Q: What are the two starting sequences?

A: The target is a winged helix-turn-helix transcriptional regulator from a Phycisphaerae bacterium: MKPSRRERNSAAGVQPIVARRGHQGGADEFAMIFVALGESTRLAIMQLLPRQAVCKDMYNVVELAQELGLTQPTVSHHLKLLREARLVKCRRQCNSLYFYVNQPAVLRWMAETKKRFGCC

The binder is a nanobody: QVQLVESGGGLVQPGGSLRLSCVASGFTFDTSLANWFRQAPGKEREFVAGVVYEVNITYYADSVKGRFTVSRDDAKNTVYLQMNSLKPEDTGVYYCKRRIKNTREALWGQGTQVTVSS

Q: Where do they meet?

A: The nanobody covers a mostly helical surface, including the target's Ala44, Gln47, Leu48, Glu67 and Leu68, and reaches a loop at target residues 58 and 59. Its three binding loops, CDR1 to CDR3, all take part, as does its framework. Numbering is sequential, with no antibody scheme, and each chain has a Tyr59. The structures and binding effects are believable, but all are computed rather than measured.

Q: With the starting nanobody as the working design, what happens with valine in place of Arg99 and leucine in place of Thr103, in CDR3?

A: Computed binding goes down sharply. Arg99 lies against the target's Tyr59 and hydrogen-bonds to it, while Thr103 only grazes the target's Asp57. Valine cannot make that bond, but the mutant has no reliable pose, and either substitution could be responsible.

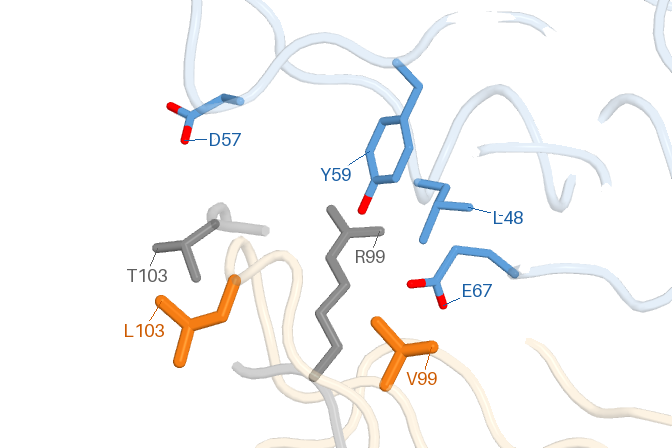
Valine at 99 and leucine at 103 near the target's Asp57, Tyr59 and Glu67, with old side chains gray, new ones orange and target residues blue. Only one of the repeated predictions is pictured each time, with dashes for its possible hydrogen bonds; some don't hold up in repeat predictions, and the text doesn't count them.

Q: What about glycine in place of Asn35, in CDR1?

A: Predicted binding is much weaker. Asn35 hydrogen-bonds to the backbone of the target's Glu67. Glycine has no side chain to offer, and the binder's position becomes uncertain, which suggests this bond helps anchor it.

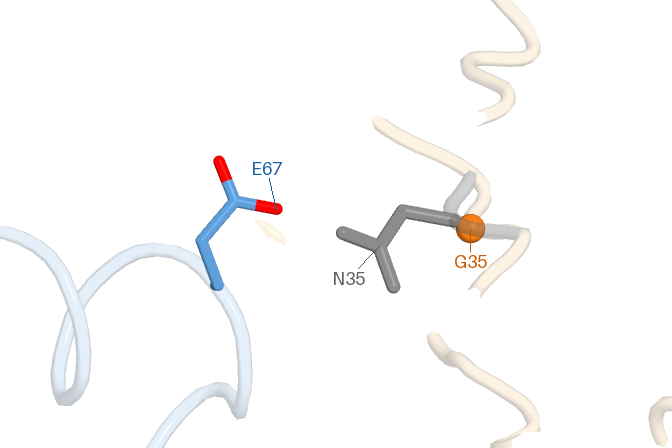
Glycine in place of Asn35, by the target's Glu67.

Q: And isoleucine in place of Leu33, in CDR1, with leucine in place of Arg104, in CDR3?

A: The pair is expected to reduce affinity greatly, and no dependable pose emerges. Leu33 touches the target's Leu48 and Glu67. Arg104 rests on the target's Asp57 and Tyr59, hydrogen-bonds to the Met58 backbone and forms a salt bridge with Glu63. Leucine can supply neither polar link, a plausible cause, though the substitutions are not separated.

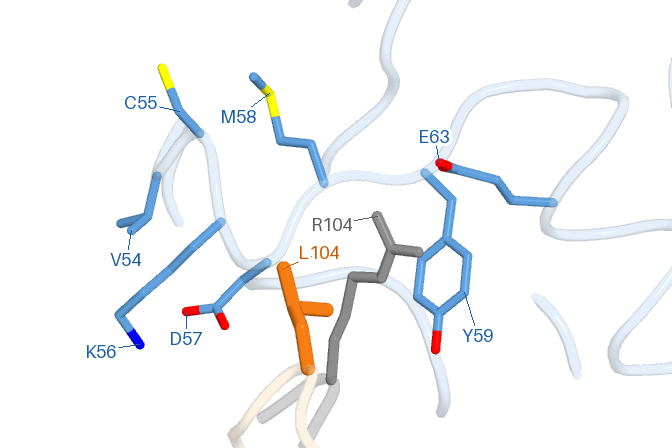
Leucine in place of Arg104, by the target's Asp57, Met58, Tyr59 and Glu63.

Q: How does lysine in place of Asn35 fare?

A: Computed binding goes down, and the mutant cannot be placed with confidence. Lysine can donate hydrogen bonds, but it is longer and charged. Together with the glycine result, this suggests that reaching the target's Glu67 backbone takes a compact polar side chain.

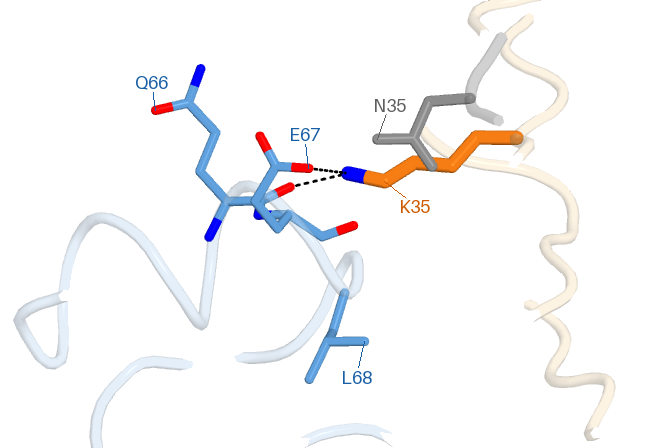
Lysine in place of Asn35, by the target's Gln66, Glu67 and Leu68.

Q: What of arginine in place of the binder's Tyr59, in CDR2, with isoleucine in place of Thr103?

A: Predicted binding is weaker. The tyrosine hydrogen-bonds to the target's Thr41 and covers Ala44, Leu68 and Leu70. Arginine bonds to the backbone of Glu67 and Leu68 instead, keeping only Leu68 of that nonpolar patch. Position 103 still just brushes the target's Asp57, so the lost coverage is the likelier cause.

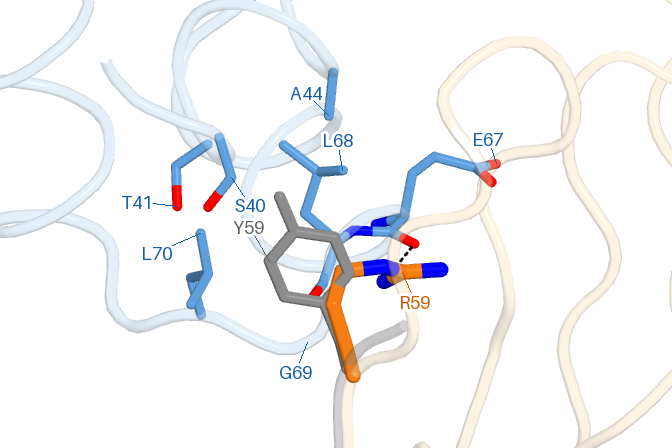
Arginine in place of the binder's Tyr59, by the target's Thr41, Ala44, Leu68 and Leu70.

Q: What does histidine in place of Arg99 do?

A: It is expected to reduce affinity. Histidine leaves the target's Tyr59, touches Leu48 and Glu67, and hydrogen-bonds to the latter. The pose shifts: the binder's Leu33 loses Glu67, and its Glu54 and Val55 lose the target's Gln47, though Val52 gains it. The new contacts apparently do not repay those losses.

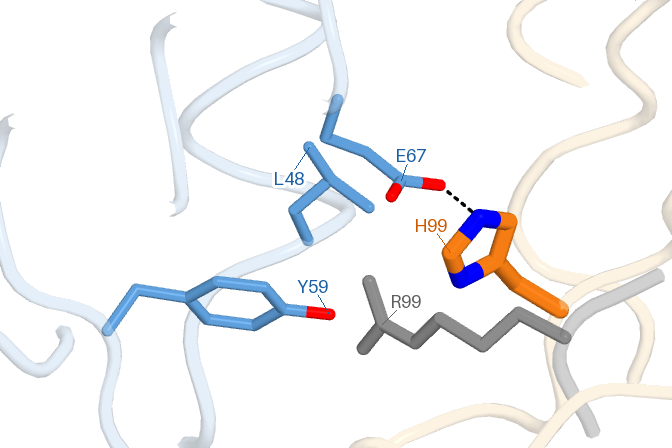
Histidine in place of Arg99, by the target's Leu48, Tyr59 and Glu67.

Q: And phenylalanine in place of Leu33?

A: Computed binding drops steeply, with no trustworthy pose. Leucine fits against the target's Leu48 and Glu67, and a rigid aromatic ring may be too bulky for that space.

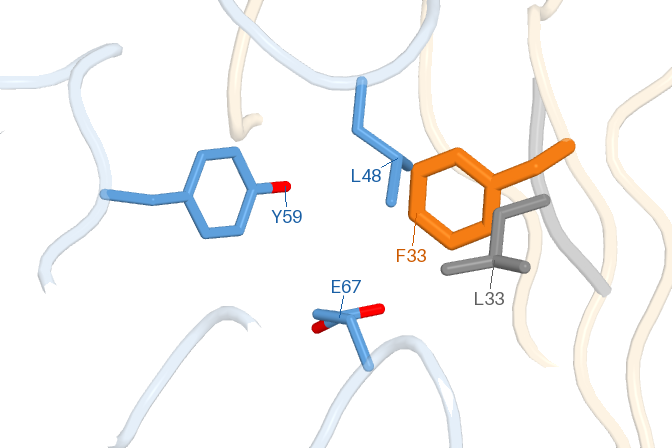
Phenylalanine in place of Leu33, by the target's Leu48, Tyr59 and Glu67.

Q: What about isoleucine in place of Leu33 with phenylalanine in place of Arg99?

A: Predicted binding is stronger, and this becomes the working design. Isoleucine keeps the target's Leu48 and Glu67 and adds Leu68. Phenylalanine trades the target's Tyr59 for Gln66 and Glu67, whose side-chain carbons can support a ring. As the pose shifts, the binder's Asn35 moves its backbone bond from Glu67 to Leu68. In the framework, Phe37 meets the target's Gly69, and Phe47 moves from Leu68 and Gly69 to Leu70. The credit belongs to the pair.

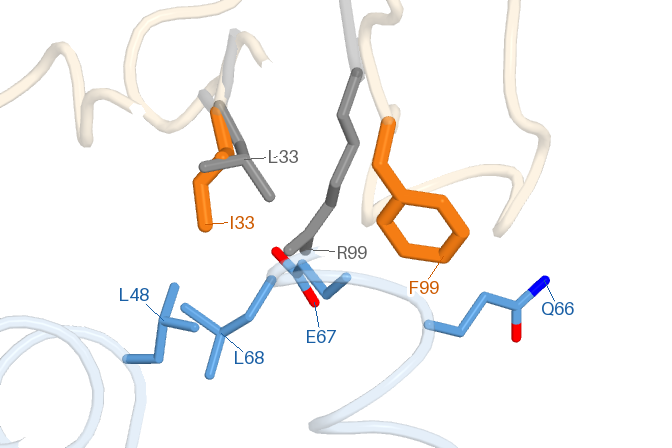
Isoleucine at 33 and phenylalanine at 99, by the target's Leu48, Gln66, Glu67 and Leu68.

Q: From there, what happens with aspartate in place of the binder's Tyr59?

A: A large reduction in affinity is expected, and the pose becomes unreliable. Tyrosine now spans the target's Ser40, Thr41, Ala44, Leu68 and Leu70 and hydrogen-bonds to the Leu68 backbone. Short, charged aspartate is probably a poor cover for this largely nonpolar surface.

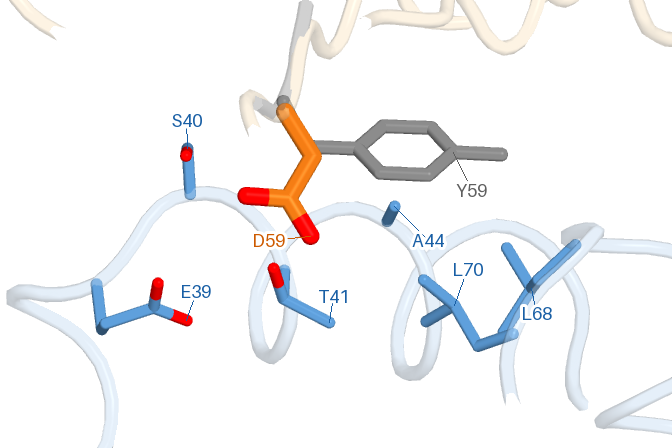
Aspartate in place of the binder's Tyr59, by the target's Ser40, Thr41, Ala44, Leu68 and Leu70.

Q: And valine in place of Ile57, in CDR2, with arginine in place of Phe99?

A: Computed binding goes down. Isoleucine contacts the target's Leu43 and Ala44, whereas the smaller valine meets only Ser40. Arginine forms a salt bridge with the target's Glu67 but gives up Gln66. The pose shifts, costing the binder's Asn35 its backbone bond and Phe37 its contact. The new charge pair does not make up for the combined change.

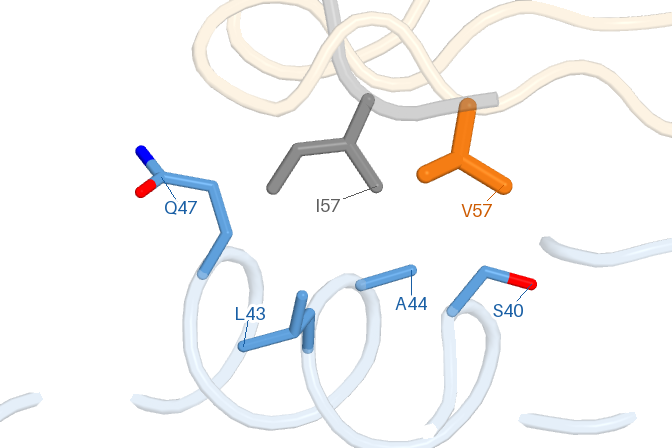
Valine in place of Ile57, by the target's Ser40, Leu43 and Ala44.

Q: How about glutamine in place of Val52, in CDR2, with tyrosine in place of Lys97, in CDR3?

A: Predicted binding is far weaker. Val52 sits against the target's Ala44, and Lys97 hydrogen-bonds to the Gln66 backbone. Either a longer polar group at 52 or a ring at 97 might fit badly, but there is no credible pose to tell them apart.

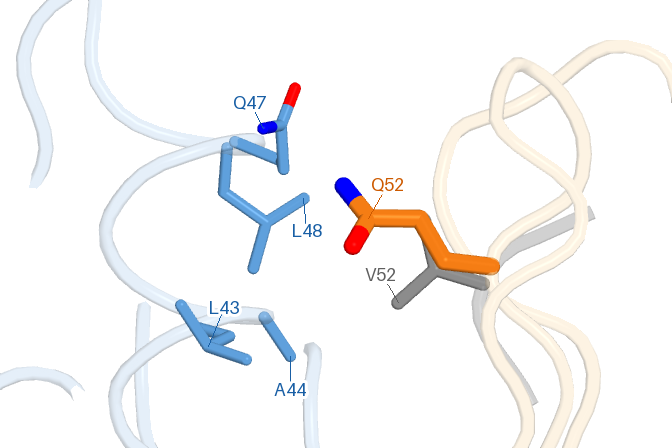
Glutamine in place of Val52, by the target's Ala44, Gln47 and Leu48.

Q: What does aspartate in place of Asn102, in CDR3, do?

A: Computed binding is essentially unchanged, and the working design keeps asparagine. Neither residue holds a lasting contact with the target, which may be why the added charge matters little.

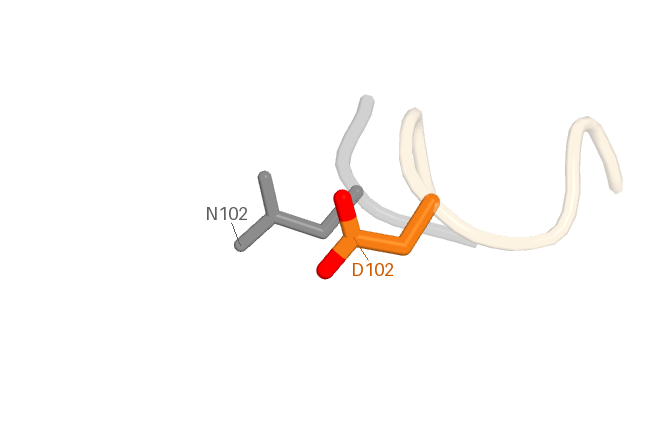
Aspartate in place of Asn102, with no target residue close enough to draw.

Q: And leucine in place of Ile100, also in CDR3?

A: This is expected to enhance affinity, and it joins the working design. Neither side chain touches the target consistently, although the binder's Val52 gains contact with the target's Gln47. The contacts do not really explain the gain; an effect on loop shape is one possibility.

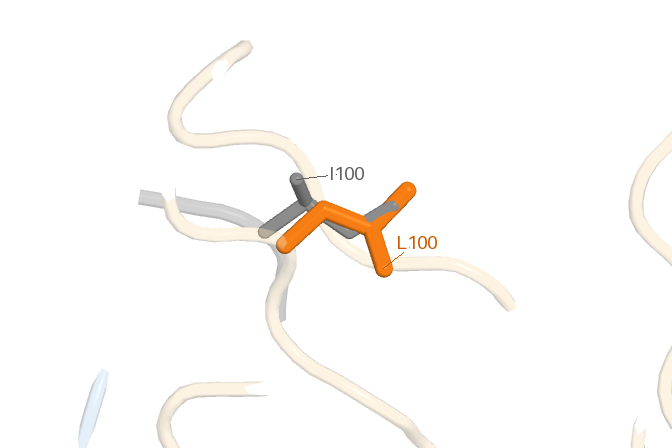
Leucine in place of Ile100, with no target residue in range.

Q: What about arginine in place of Ser32, in CDR1?

A: Computed binding goes up, so the working design takes the arginine. Serine hydrogen-bonds to the target's Glu67. Arginine instead lies along the target's Leu48 and bonds to its Tyr59 and to the backbone of Gln47 and Leu48. The binder's Lys101 also gains bonds to the backbone of the target's Lys56 and Met58, and Phe47 regains Gly69. Arginine's length and multiple hydrogen-bond donors probably let it tie the helix and loop to the binder.

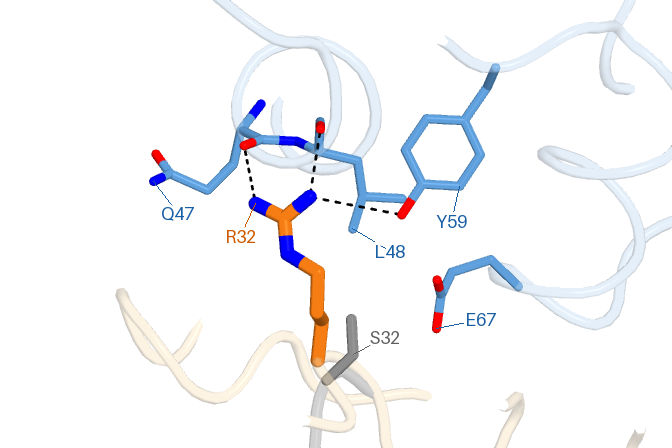
Arginine in place of Ser32, by the target's Gln47, Leu48, Tyr59 and Glu67.

Q: How does leucine in place of Phe99 fare?

A: Predicted binding is much weaker. Leucine keeps the target's Glu67 but loses Gln66. The binder's Arg32 lets go of Gln47 and Leu48 and, like Arg104, pairs with Glu67, while its Lys65 pairs with the target's Glu39. These salt bridges do not compensate, which suggests the broad ring helps hold the arrangement Arg32 needs.

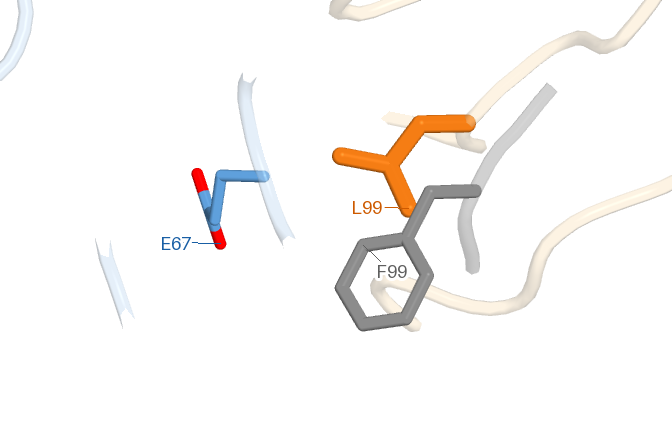
Leucine in place of Phe99, by the target's Glu67.

Q: And histidine in place of Phe99 with tryptophan in place of Lys101, in CDR3?

A: Computed binding goes down a long way, leaving the pose unresolved. Histidine offers the target's Gln66 and Glu67 a smaller, more polar ring. Lys101, besides its backbone bonds, touches the target's Tyr59 and forms a salt bridge with Glu63, which tryptophan cannot do. Either change could be costly.

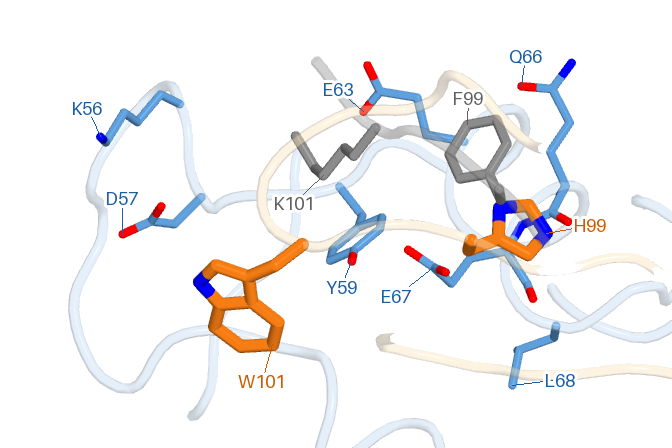
Histidine at 99 and tryptophan at 101, by the target's Lys56, Tyr59, Glu63, Gln66 and Glu67.

Q: What of leucine in place of Ile33 with isoleucine in place of the binder's Tyr59?

A: They are expected to reduce affinity severely, and no clear pose results. Ile33 touches the target's Leu48, Glu67 and Leu68. Isoleucine at 59 is nonpolar but lacks tyrosine's reach and the hydroxyl available for bonding to Leu68. That is a likely cause, though the reversal at 33 may contribute.

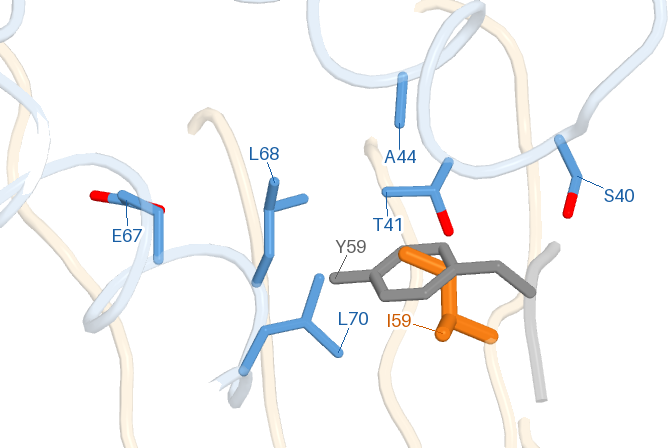
Isoleucine in place of the binder's Tyr59, by the target's Ser40, Ala44, Leu68 and Leu70.

Q: What happens with threonine in place of Glu54, in CDR2?

A: Predicted binding is far weaker. Glutamate hydrogen-bonds to the target's Gln47, while threonine, probably too short, makes no stable contact. The binder's Arg32 and Val52 also lose their links to Gln47, and Phe47 loses Gly69, so this bond seems to steady the wider interface.

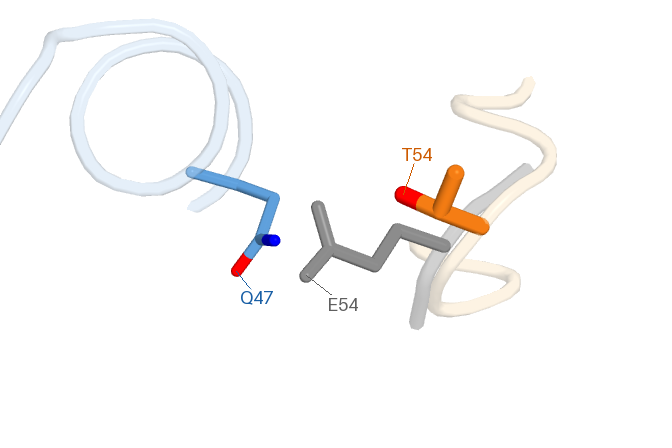
Threonine in place of Glu54, by the target's Gln47.

Q: And threonine in place of Val55, in CDR2, with glycine in place of the binder's Tyr59?

A: Computed binding goes down heavily, without a convincing pose. Threonine adds polarity where valine rests on the target's Gln47, and glycine removes the ring covering Ala44, Leu68 and Leu70. The missing ring is the likelier cause, though it is not isolated here.

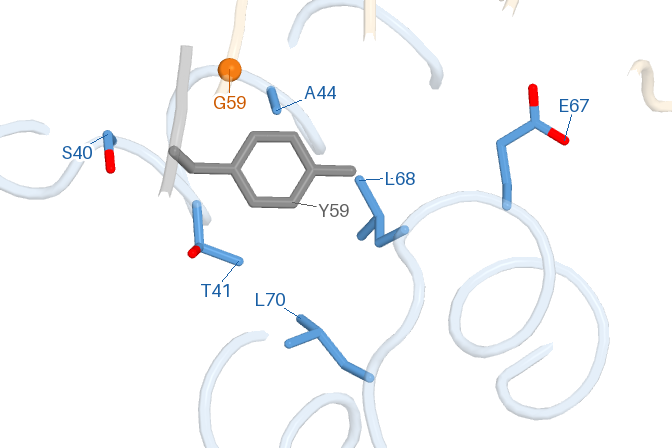
Glycine in place of the binder's Tyr59, by the target's Ser40, Ala44, Leu68 and Leu70.

Q: Which design comes out best overall?

A: The one carrying Arg32, Ile33, Phe99 and Leu100. Its predicted binding is much stronger than the starting nanobody's, and its interface is modelled with confidence.

Its sequence is: QVQLVESGGGLVQPGGSLRLSCVASGFTFDTRIANWFRQAPGKEREFVAGVVYEVNITYYADSVKGRFTVSRDDAKNTVYLQMNSLKPEDTGVYYCKRFLKNTREALWGQGTQVTVSS

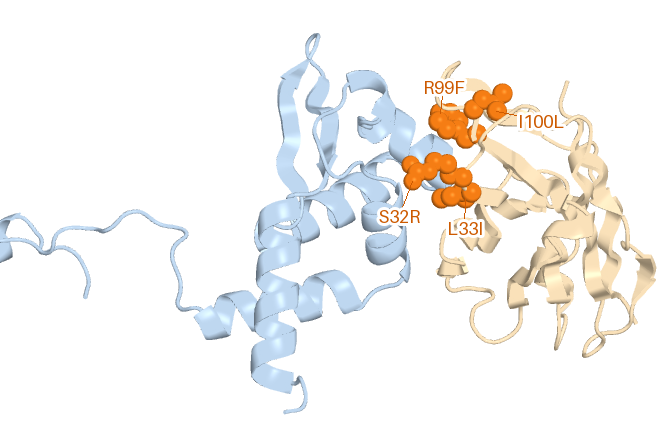
The whole final complex, with the target pale blue, the binder pale orange and the side chains that differ from the start as orange spheres.

Q: What does this target want from a binder?

A: The predictions favor a nonpolar center held by well-placed hydrogen bonds. The binder's Tyr59 covers the target's Ala44, Leu68 and Leu70, Ile33 fits against Leu48, and Phe99 lies over Gln66 and Glu67. Aliphatic side chains at binder positions 52, 55 and 57 and the framework phenylalanines complete the packing, while leucine at 100 helps indirectly.

For polar contacts, they favor a long donor at binder position 32, compact asparagine at 35, and glutamate at 54 to reach the target's Gln47. Lys97 bonds to the target's backbone, and Lys101 and Arg104 complement its Glu63, though these positions change only in paired substitutions.

They disfavor replacing the rings at binder positions 59 and 99, putting a ring at 33, shortening 54, or either removing or lengthening the side chain at 35. Extra salt bridges to the target's Glu67 do not appear to repay lost packing and backbone hydrogen bonds.